# Nanobody variants against a bacterial molybdenum cofactor carrier

The target is a bacterial molybdenum cofactor carrier. Its site centres on a helix with a hydrophobic middle, acidic residues at one end and arginines at the other.

Target sequence: MQPVLKNLVSRIVSGGQTGADRAALDWAIRNDVPHGGWCPRGRKAEDGVLPAKYKLRETESKDYRQRTRQNVIDSDGTLVLNLGALDGGTLKTVSLAEQLGKPHLVLQLDSGISDEDVLHVLAWLRRESISILNVAGPRESKRLGIYSLTNELLDRVAKPAHYQPTEEKIEVGRAGRPPEIGTYTPPVSYQARKRKPSNSSS

Starting nanobody: EVQLVESGGGLVQPGGSLTLSCAASGFSVSDYIMAWYRQAPGKKRELVAGVVDEENRVYMDSVKGRFTISRDNAKNSVYLQMNSLRAEDTAVYYCAALDPDNIKAVYWGQGTLVTVSS

Predicted complex (target, then binder):
């Protein structure tokens, strides 16, 4: 019985830290998605030695930065889920991905997870052809609630889309202009809004 | 010239159906994330449905199972099939083209009014 995510990503990796890292591994285990990644020598995290159920490889160093680098290198892209200021180890992950030219996406979740956030992740996974997904973010003690938010995001991204092909075209009806929100940019003749490989954020 | 032109809005009874259409010109719908938004009086505009590709679509919870977004690249058009309509679905519906990199709307249509009323 294949999980509903079989056509999105083939493996989820992280560094095993509490918070975002741990949520991604726990989510993968619960949903029968292969998981992996690098952890520091000694399998350490802020809450102690990582249980054996997390199939993580140890780097040579006890330094969290070495395993962070390896997870960026050994993945197709890094999804960063953040609360509060982008700083510390989370900012270093973003900087590494930029320096290495690896795809990454930063979601700022202080207001919770929007449908646009889910759409953004789906679009990014497809545009960058992400198969091995590295998940990063702050540890739980630094940003309380990030574990739960990471789990919720992955659940919402993993739900299969319902779609039906259009069977017919219906026209008719003409709406006047109601009180406007989101009135558009003026027409401009340029391609600045065309899709490109994403490399910008924050 | 870039345009998104919505059509298909109107007055419908609860439980009824409507199909909204969005015809794009000046760009290819396949280059963008196409979406439908709606705004009811006194409320913030909200995403109703978005389509990334044939397998990847997003729906707000209240419309799941009732609404279907689709994209026809050959006709450069986007549709919203709305079934089992409820009074709470009354709103102006907007077609939007979103930048795939940041999900910001680049182009908006002018909107089409859907009124669900007994």
């Amino acid at each position: 019985m294949q999980p509903v995510l079989k056509n999105l990503v083939s493996r989820i990796v992280s560094g095993g830290q509490t918070g975002a890292d741990r949520a991604a591994l726990d989510w993968a285990i619960r949903n029968d998605v292969p998981h992996g990644g690098w952890c520091p020598r000694g399998r350490k995290a802020e809450d102690g030695v990582l249980p054996a159920k997390y199939k993580l490889r140890e780097t040579e160093s006890k330094d969290y930065r070495q395993r962070t680098r390896q997870n960026v290198i050994d993945s197709d892209g890094t999804l960063v889920l953040n609360l509060g200021a982008l700083d510390g180890g989370t900012l270093k992950t973003v900087s590494l991905a930029e320096q290495l030219g690896k795809p990454h996406l930063v979601l700022q979740l202080d207001s919770g997870i929007s449908d646009e956030d889910v759409l953004h992740v789906l679009a990014w996974l497809r545009r960058e052809s992400i198969s091995i997904l590295n998940v990063a973010g702050p540890r739980e003690s630094k940003r309380l609630g990030i574990y739960s938010l990471t789990n919720e995001l992955l659940d919402r991204v993993a739900k299969p889309a319902h779609y039906q092909p259009t069977e017919e075209k219906i026209e008719v009806g003409r709406a006047g202009r109601p009180p406007e929100i989101g009135t558009y940019t003026p027409p401009v003749s340029y391609q600045a809004r065309k899709r490109k490989p994403s490399n910008s954020s924050s | 010239e870039v345009q998104l032109v919505e059509s298909g809005g109107g007055l419908v009874q609860p439980g009824g159906s409507l199909t909204l259409s969005c015809a794009a010109s000046g760009f290819s719908v396949s280059d963008y994330i196409m979406a439908w938004y709606r705004q009811a009086p006194g409320k913030k505009r909200e995403l109703v449905a978005g389509v990334v590709d044939e397998e990847n679509r997003v729906y707000m919870d209240s419309v799941k199972g009732r609404f279907t977004i689709s994209r026809d690249n050959a006709k450069n058009s986007v549709y919203l099939q709305m079934n089992s309509l409820r009074a709470e679905d009354t709103a102006v519906y907007y077609c939007a083209a979103l930048d795939p990199d940041n999900i910001k709307a680049v182009y908006w249509g002018q909107g089409t009014l859907v009124t669900v009323s007994s």

Numbering is sequential along each chain and follows no antibody scheme. Initially, binder Ile33, Val52, Val58 and Ile103 cover the helix around target Leu119, while binder Asp53 and Asp101 form salt bridges with target Arg126 and Arg127, respectively.

All structures, and all judgements of whether a mutation helps binding, are computed rather than measured. Each step mutates the running best and is compared with it.

## Step 1: p.Val106Trp

Binder Val106, in CDR3, has no stable target contact. The predicted outcome of p.Val106Trp for target engagement is a large loss. The variant cannot be placed reliably on the target, perhaps because the bulky indole disturbs the loop.

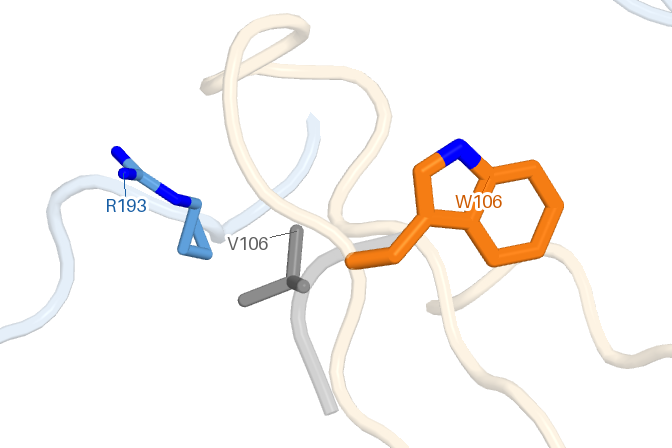
p.Val106Trp overlaid on the earlier pose near target Arg193, with the old side chain gray, the new one orange and target residues blue. The close-ups each come from a single predicted structure, whose polar contacts are dashed; the text counts only contacts that most of the models share.

## Step 2: p.Asp31Tyr + p.Tyr32Ala

In CDR1, Asp31 rests against target Lys194, while Tyr32 makes no lasting contact. If both mutations are made, binding is predicted to be far poorer. No dependable pose emerges. Tyr32 may support the loop from within, but either mutation could be responsible.

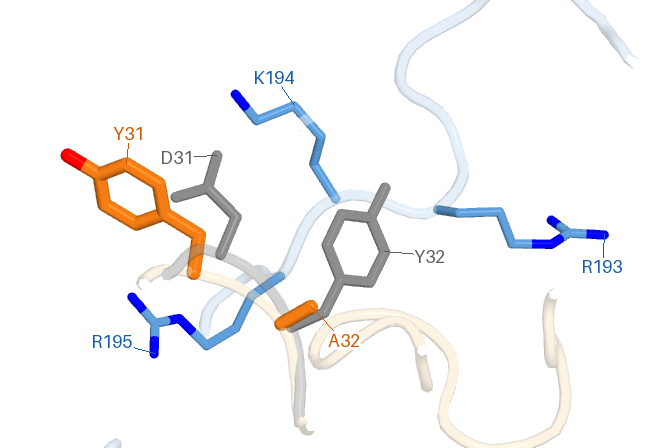
p.Asp31Tyr + p.Tyr32Ala overlaid on the earlier pose, with target Arg193, Lys194 and Arg195.

## Step 3: p.Gly50Asp

Gly50 of CDR2 grazes target Leu119. Introduced into this binder, p.Gly50Asp is a severe setback for predicted binding. The binder has no convincing placement, plausibly because a carboxylate is costly to bury beside leucine, where glycine takes almost no room.

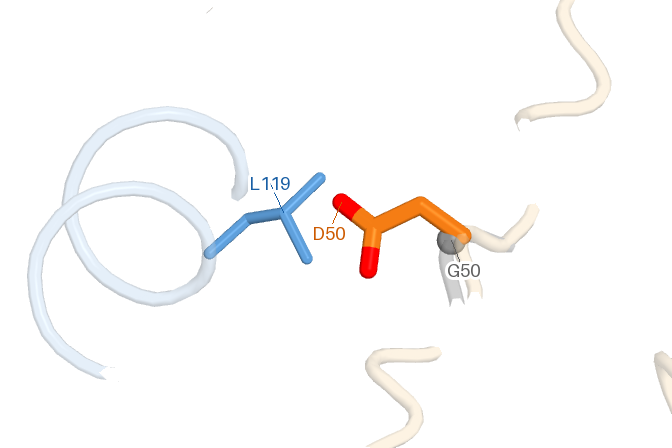
p.Gly50Asp overlaid on the earlier pose, with target Leu119.

## Step 4: p.Pro100Glu + p.Asn102Thr

In CDR3, Pro100 makes a backbone hydrogen bond to target Arg127, and Asn102 brushes target His120. The computed outcome of this pair is an improvement, and it becomes the running best. In a different pose, Glu100 lies against Arg127 and Thr102 still only skims His120. An acid may suit the arginine's surroundings, but no salt bridge appears, and neither mutation can be credited alone.

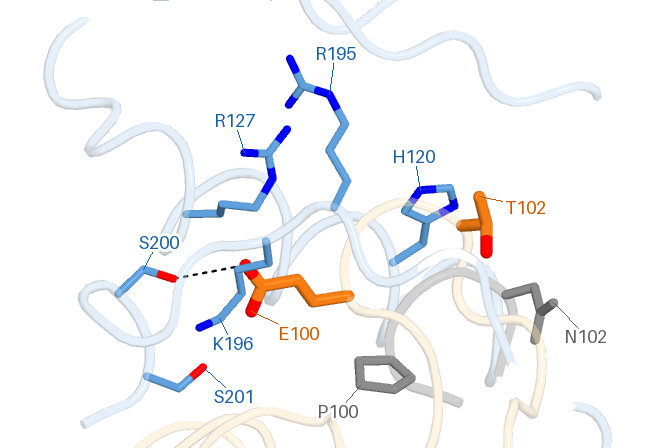
p.Pro100Glu + p.Asn102Thr, with target residues including His120 and Arg127.

## Step 5: p.Asp53Ser + p.Glu54Asp

In CDR2, Asp53 forms a salt bridge with target Arg126, and Glu54 has no regular partner. With these mutations, binding is expected to be poorer. Ser53 still meets Arg126, Asp54 grazes target Tyr163, and a shift separates binder Thr68 from target Pro165. The lost charge pair is a plausible cause.

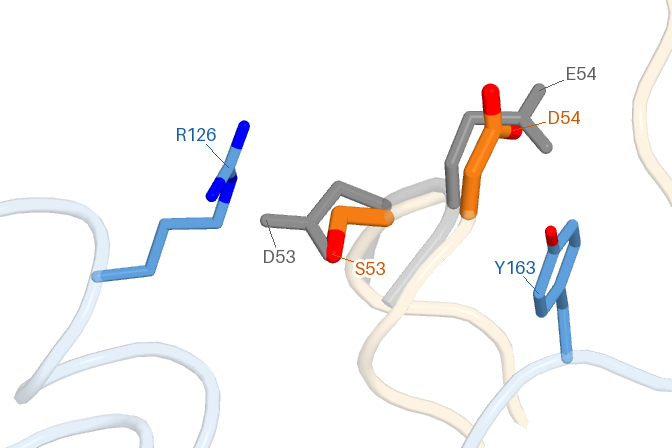
p.Asp53Ser + p.Glu54Asp, with target Arg126 and Tyr163.

## Step 6: p.Asn56Glu

Asn56 of CDR2 leans on target Leu122. Here, p.Asn56Glu is a major setback for modelled binding. Glu56 gains a salt bridge to target Arg126 but leaves Leu122, and binder Val58 and Thr68 lose target Asp115 and Pro165. The new charge pair seems not to repay the packing it displaces.

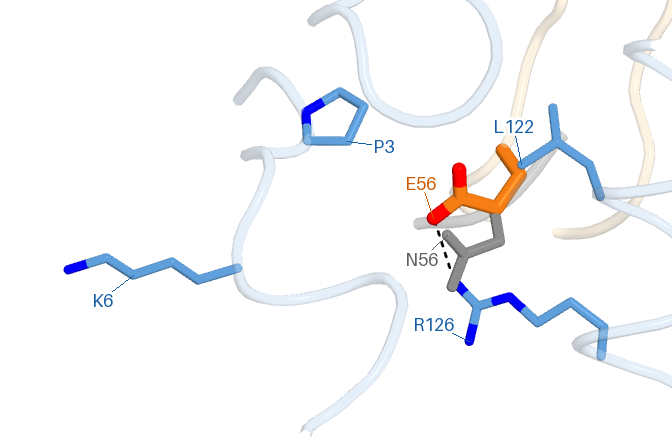
p.Asn56Glu, with target Pro3, Lys6, Leu122 and Arg126.

## Step 7: p.Asp53Gln

Binder Asp53, the salt-bridge partner of target Arg126, now changes alone. The predicted outcome of p.Asp53Gln is a large loss. Gln53 touches the arginine without pairing charges, and binder Thr19 and Thr68 slip off target Ile170 and Pro165. Together with the serine variant, this suggests that polarity cannot replace a negative charge here.

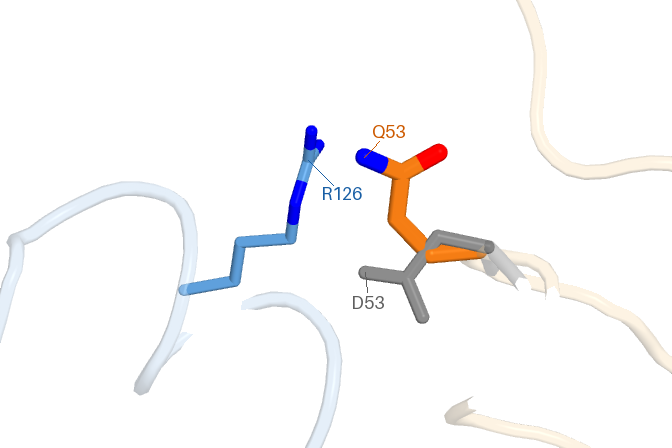
p.Asp53Gln, with target Arg126.

## Step 8: p.Asn56Ser + p.Val58Ile

In CDR2, Asn56 contacts target Leu122, and Val58 sits among target Asp115, Val118 and Leu119. If both are replaced, binding is predicted to be poorer. The pose changes: Ile58 keeps valine's partners, while Ser56 trades Leu122 for faint contact with target Arg126. Lost packing at 56 or extra bulk at 58 could explain the decline.

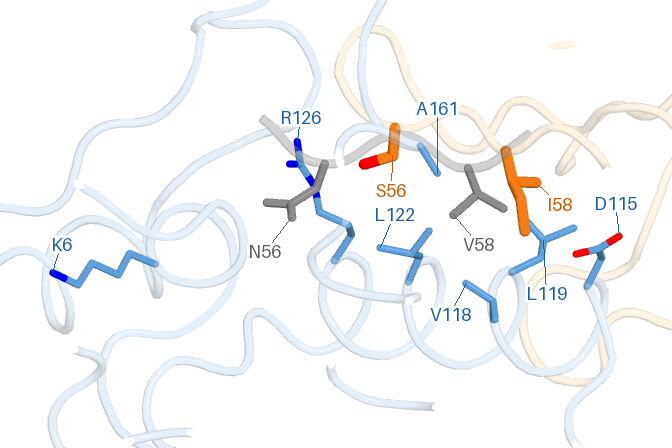
p.Asn56Ser + p.Val58Ile, with target residues including Asp115, Val118, Leu119, Leu122 and Arg126.

## Step 9: p.Glu100Pro + p.Val106Ala

In CDR3, Glu100 lies against target Arg127, and Val106 now just reaches target Gln191. Introduced together, the mutations are about neutral for predicted binding and are not kept. Pro100 regains its backbone hydrogen bond to Arg127. Binder Tyr107 and, faintly, Ala106 meet target Arg195, while binder Thr19 and Thr68 lose their contacts. Gains and losses may cancel.

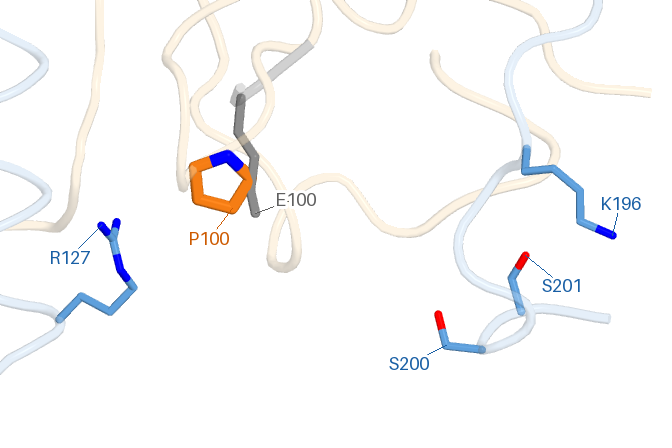
p.Glu100Pro, with target Arg127, Lys196, Ser200 and Ser201.

## Step 10: p.Val52Ile + p.Val106Ile

Val52 of CDR2 nestles against target Leu122, Ala123 and Arg126, while binder Val106 skims target Gln191. The computed outcome of enlarging both is a loss. Ile52 exchanges Arg126 for target Leu119, Ile106 has no stable partner, and binder Thr19 leaves target Ile170. Added bulk at 52 may nudge the binder along the helix, though its effect is not isolated.

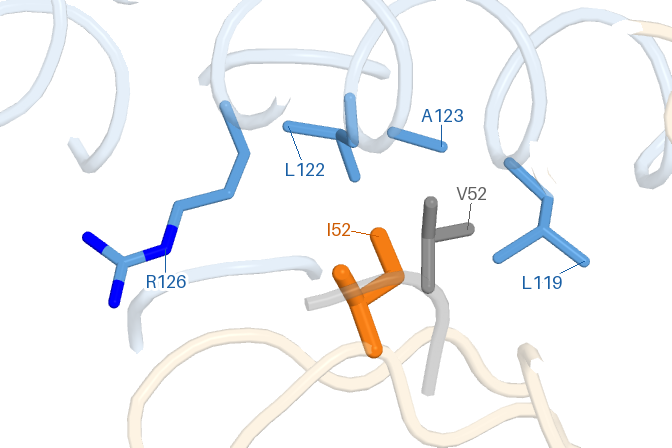
p.Val52Ile, with target Leu119, Leu122, Ala123 and Arg126.

## Step 11: p.Arg57Ile

Arg57 of CDR2 makes only glancing contact with target Leu122, Ala161 and Gln164. If p.Arg57Ile is made, binding is expected to be better, and the mutation joins the running best. The contacts do not explain this: Ile57 has no persistent partner, and the shifted pose takes binder Thr19 and Thr68 off target Ile170 and Pro165.

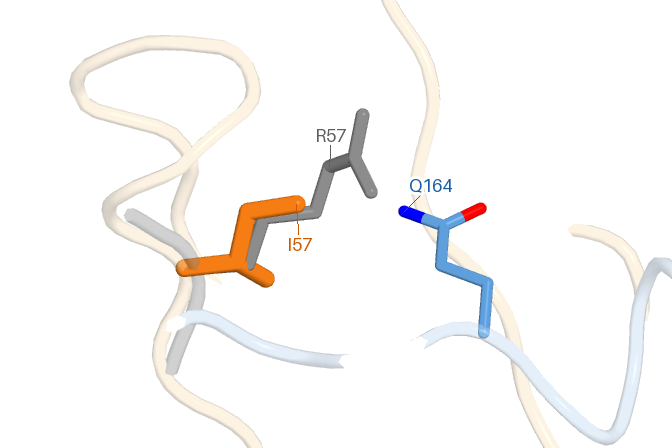
p.Arg57Ile, with target Gln164.

## Step 12: p.Glu100Gln + p.Ile103Asn

In CDR3, Glu100 contacts target Arg127, and Ile103 covers target Glu116, Leu119 and His120. In this binder, the pair is a large setback for predicted binding. Gln100 hardly reaches Arg127. Asn103 keeps His120 and hydrogen-bonds to the Glu116 backbone but gives up Leu119, and binder Asp101 loses its backbone bond to His120. Reduced hydrophobic cover is a likely cause, although Gln100 may contribute.

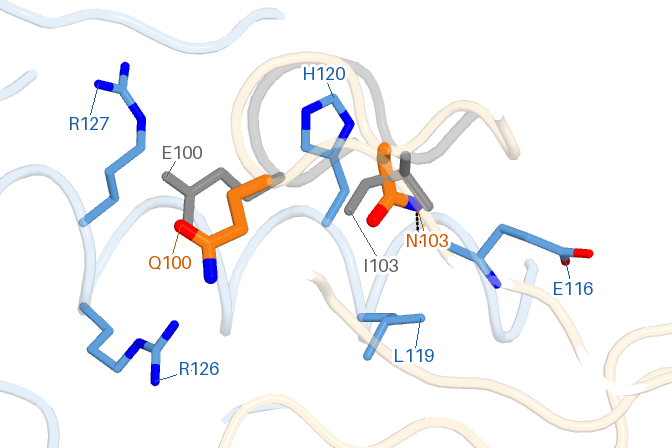
p.Glu100Gln + p.Ile103Asn, with target Glu116, Leu119, His120, Arg126 and Arg127.

## Step 13: p.Ser30Met + p.Val52Phe + p.Asn56Gly

Ser30 of CDR1 has no lasting contact. Binder Val52 meets target Leu122, Ala123 and Arg126, and binder Asn56 shares Leu122. The modelled outcome of the trio is a large loss. Phe52 also reaches target Leu119, Met30 and Gly56 lack partners, and binder Val58 and Asp101 lose packing against target Val118 and Arg127. The ring may wedge the surfaces apart, or glycine may loosen CDR2.

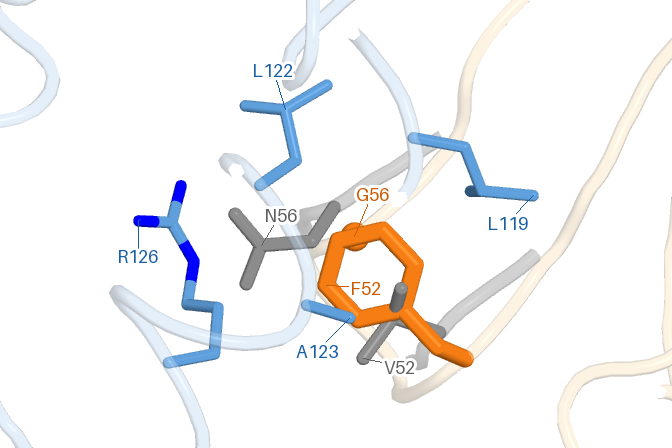
p.Val52Phe + p.Asn56Gly, with target Leu119, Leu122, Ala123 and Arg126.

## Step 14: p.Ile33Val + p.Glu54Pro + p.Asp101Glu

Ile33 of CDR1 touches target Leu119, and Glu54 of CDR2 lacks a partner. Asp101 of CDR3 has a backbone hydrogen bond to target His120 and a salt bridge to target Arg127. With all three mutations, binding is predicted to be better, and they are carried forward.

Val33 keeps Leu119, and Glu101 keeps both partners without the salt bridge. Binder Pro54, Ile57 and Ser70 now gather against target Tyr163, and binder Asp53 adds packing with target Arg126. Proline may stiffen CDR2 and offer the tyrosine a nonpolar face, but its share is not isolated.

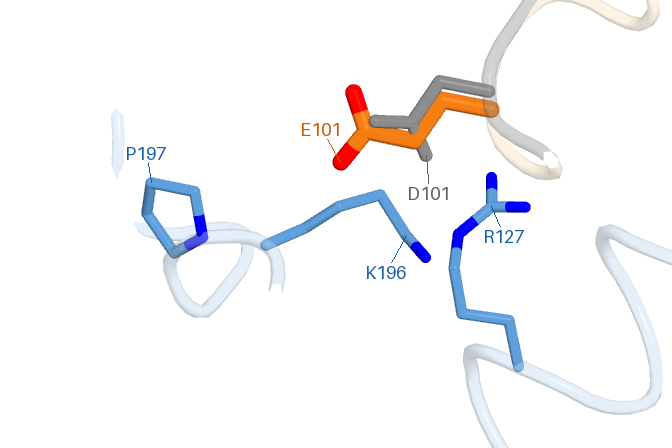
p.Asp101Glu, with target Arg127, Lys196 and Pro197.

## Step 15: p.Glu101Asp

Binder Glu101 rests on target Arg127 and has a backbone hydrogen bond to target His120. Introduced alone, p.Glu101Asp is about neutral for computed binding, so Glu101 stays. Asp101 keeps these contacts and restores the salt bridge, while binder Glu100 loses a backbone bond to Arg127. Either acid appears to serve, so the previous gain probably comes from position 33, 54 or both.

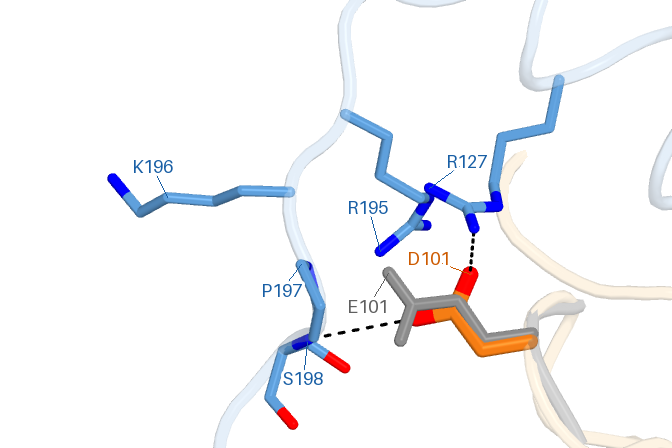
p.Glu101Asp, with target residues including Arg127, Arg195 and Lys196.

## Step 16: p.Val58Trp

Val58 of CDR2 fits against target Asp115, Val118 and Leu119. If p.Val58Trp is made, binding is expected to be far poorer. In a different pose, Trp58 touches target Asp115 and Leu122, abandoning Val118 and Leu119. The indole is probably too large for valine's niche.

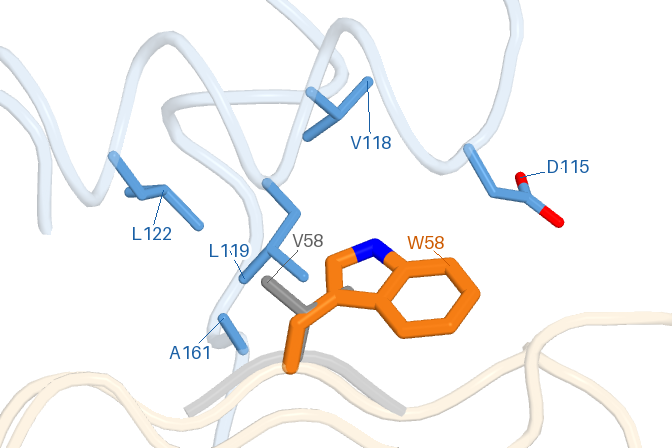
p.Val58Trp, with target Asp115, Val118, Leu119, Leu122 and Ala161.

## The best design and what the target wants

The best design overall is that of step 14, carrying p.Ile33Val + p.Glu54Pro + p.Arg57Ile + p.Pro100Glu + p.Asp101Glu + p.Asn102Thr. Its predicted binding is far better than that of the start, and its interface is modelled with confidence.

Final sequence: EVQLVESGGGLVQPGGSLTLSCAASGFSVSDYVMAWYRQAPGKKRELVAGVVDPENIVYMDSVKGRFTISRDNAKNSVYLQMNSLRAEDTAVYYCAALDEETIKAVYWGQGTLVTVSS

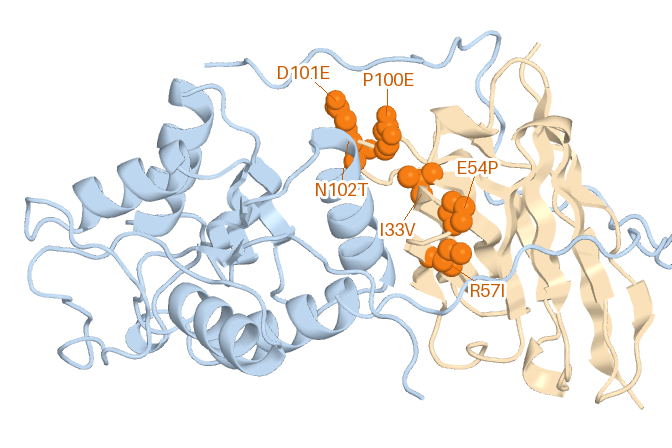
The final complex, with the target pale blue, the binder pale orange and side chains that differ from the start as orange spheres.

The predictions favor modest aliphatic side chains over the target helix. Binder Val33, Val58 and Ile103 surround target Leu119, while binder Val52, joined by the polar Asn56, covers target Leu122. They also favor an acid at binder position 53 for target Arg126, and accept either acid at 101 beside target Arg127, where CDR3 adds backbone hydrogen bonds. Beyond the helix, the favored design sets Pro54, Ile57 and Ser70 against target Tyr163, with a backbone hydrogen bond from binder Arg71.

In the binder, the predictions argue against aspartate at 50, neutral residues at 53 and tryptophan at 58 or 106. Combined mutations also caution against enlarging 52, shrinking 56 or making 103 polar. Above all, they disfavor giving up packing on the helix's leucines for a new salt bridge or hydrogen bond.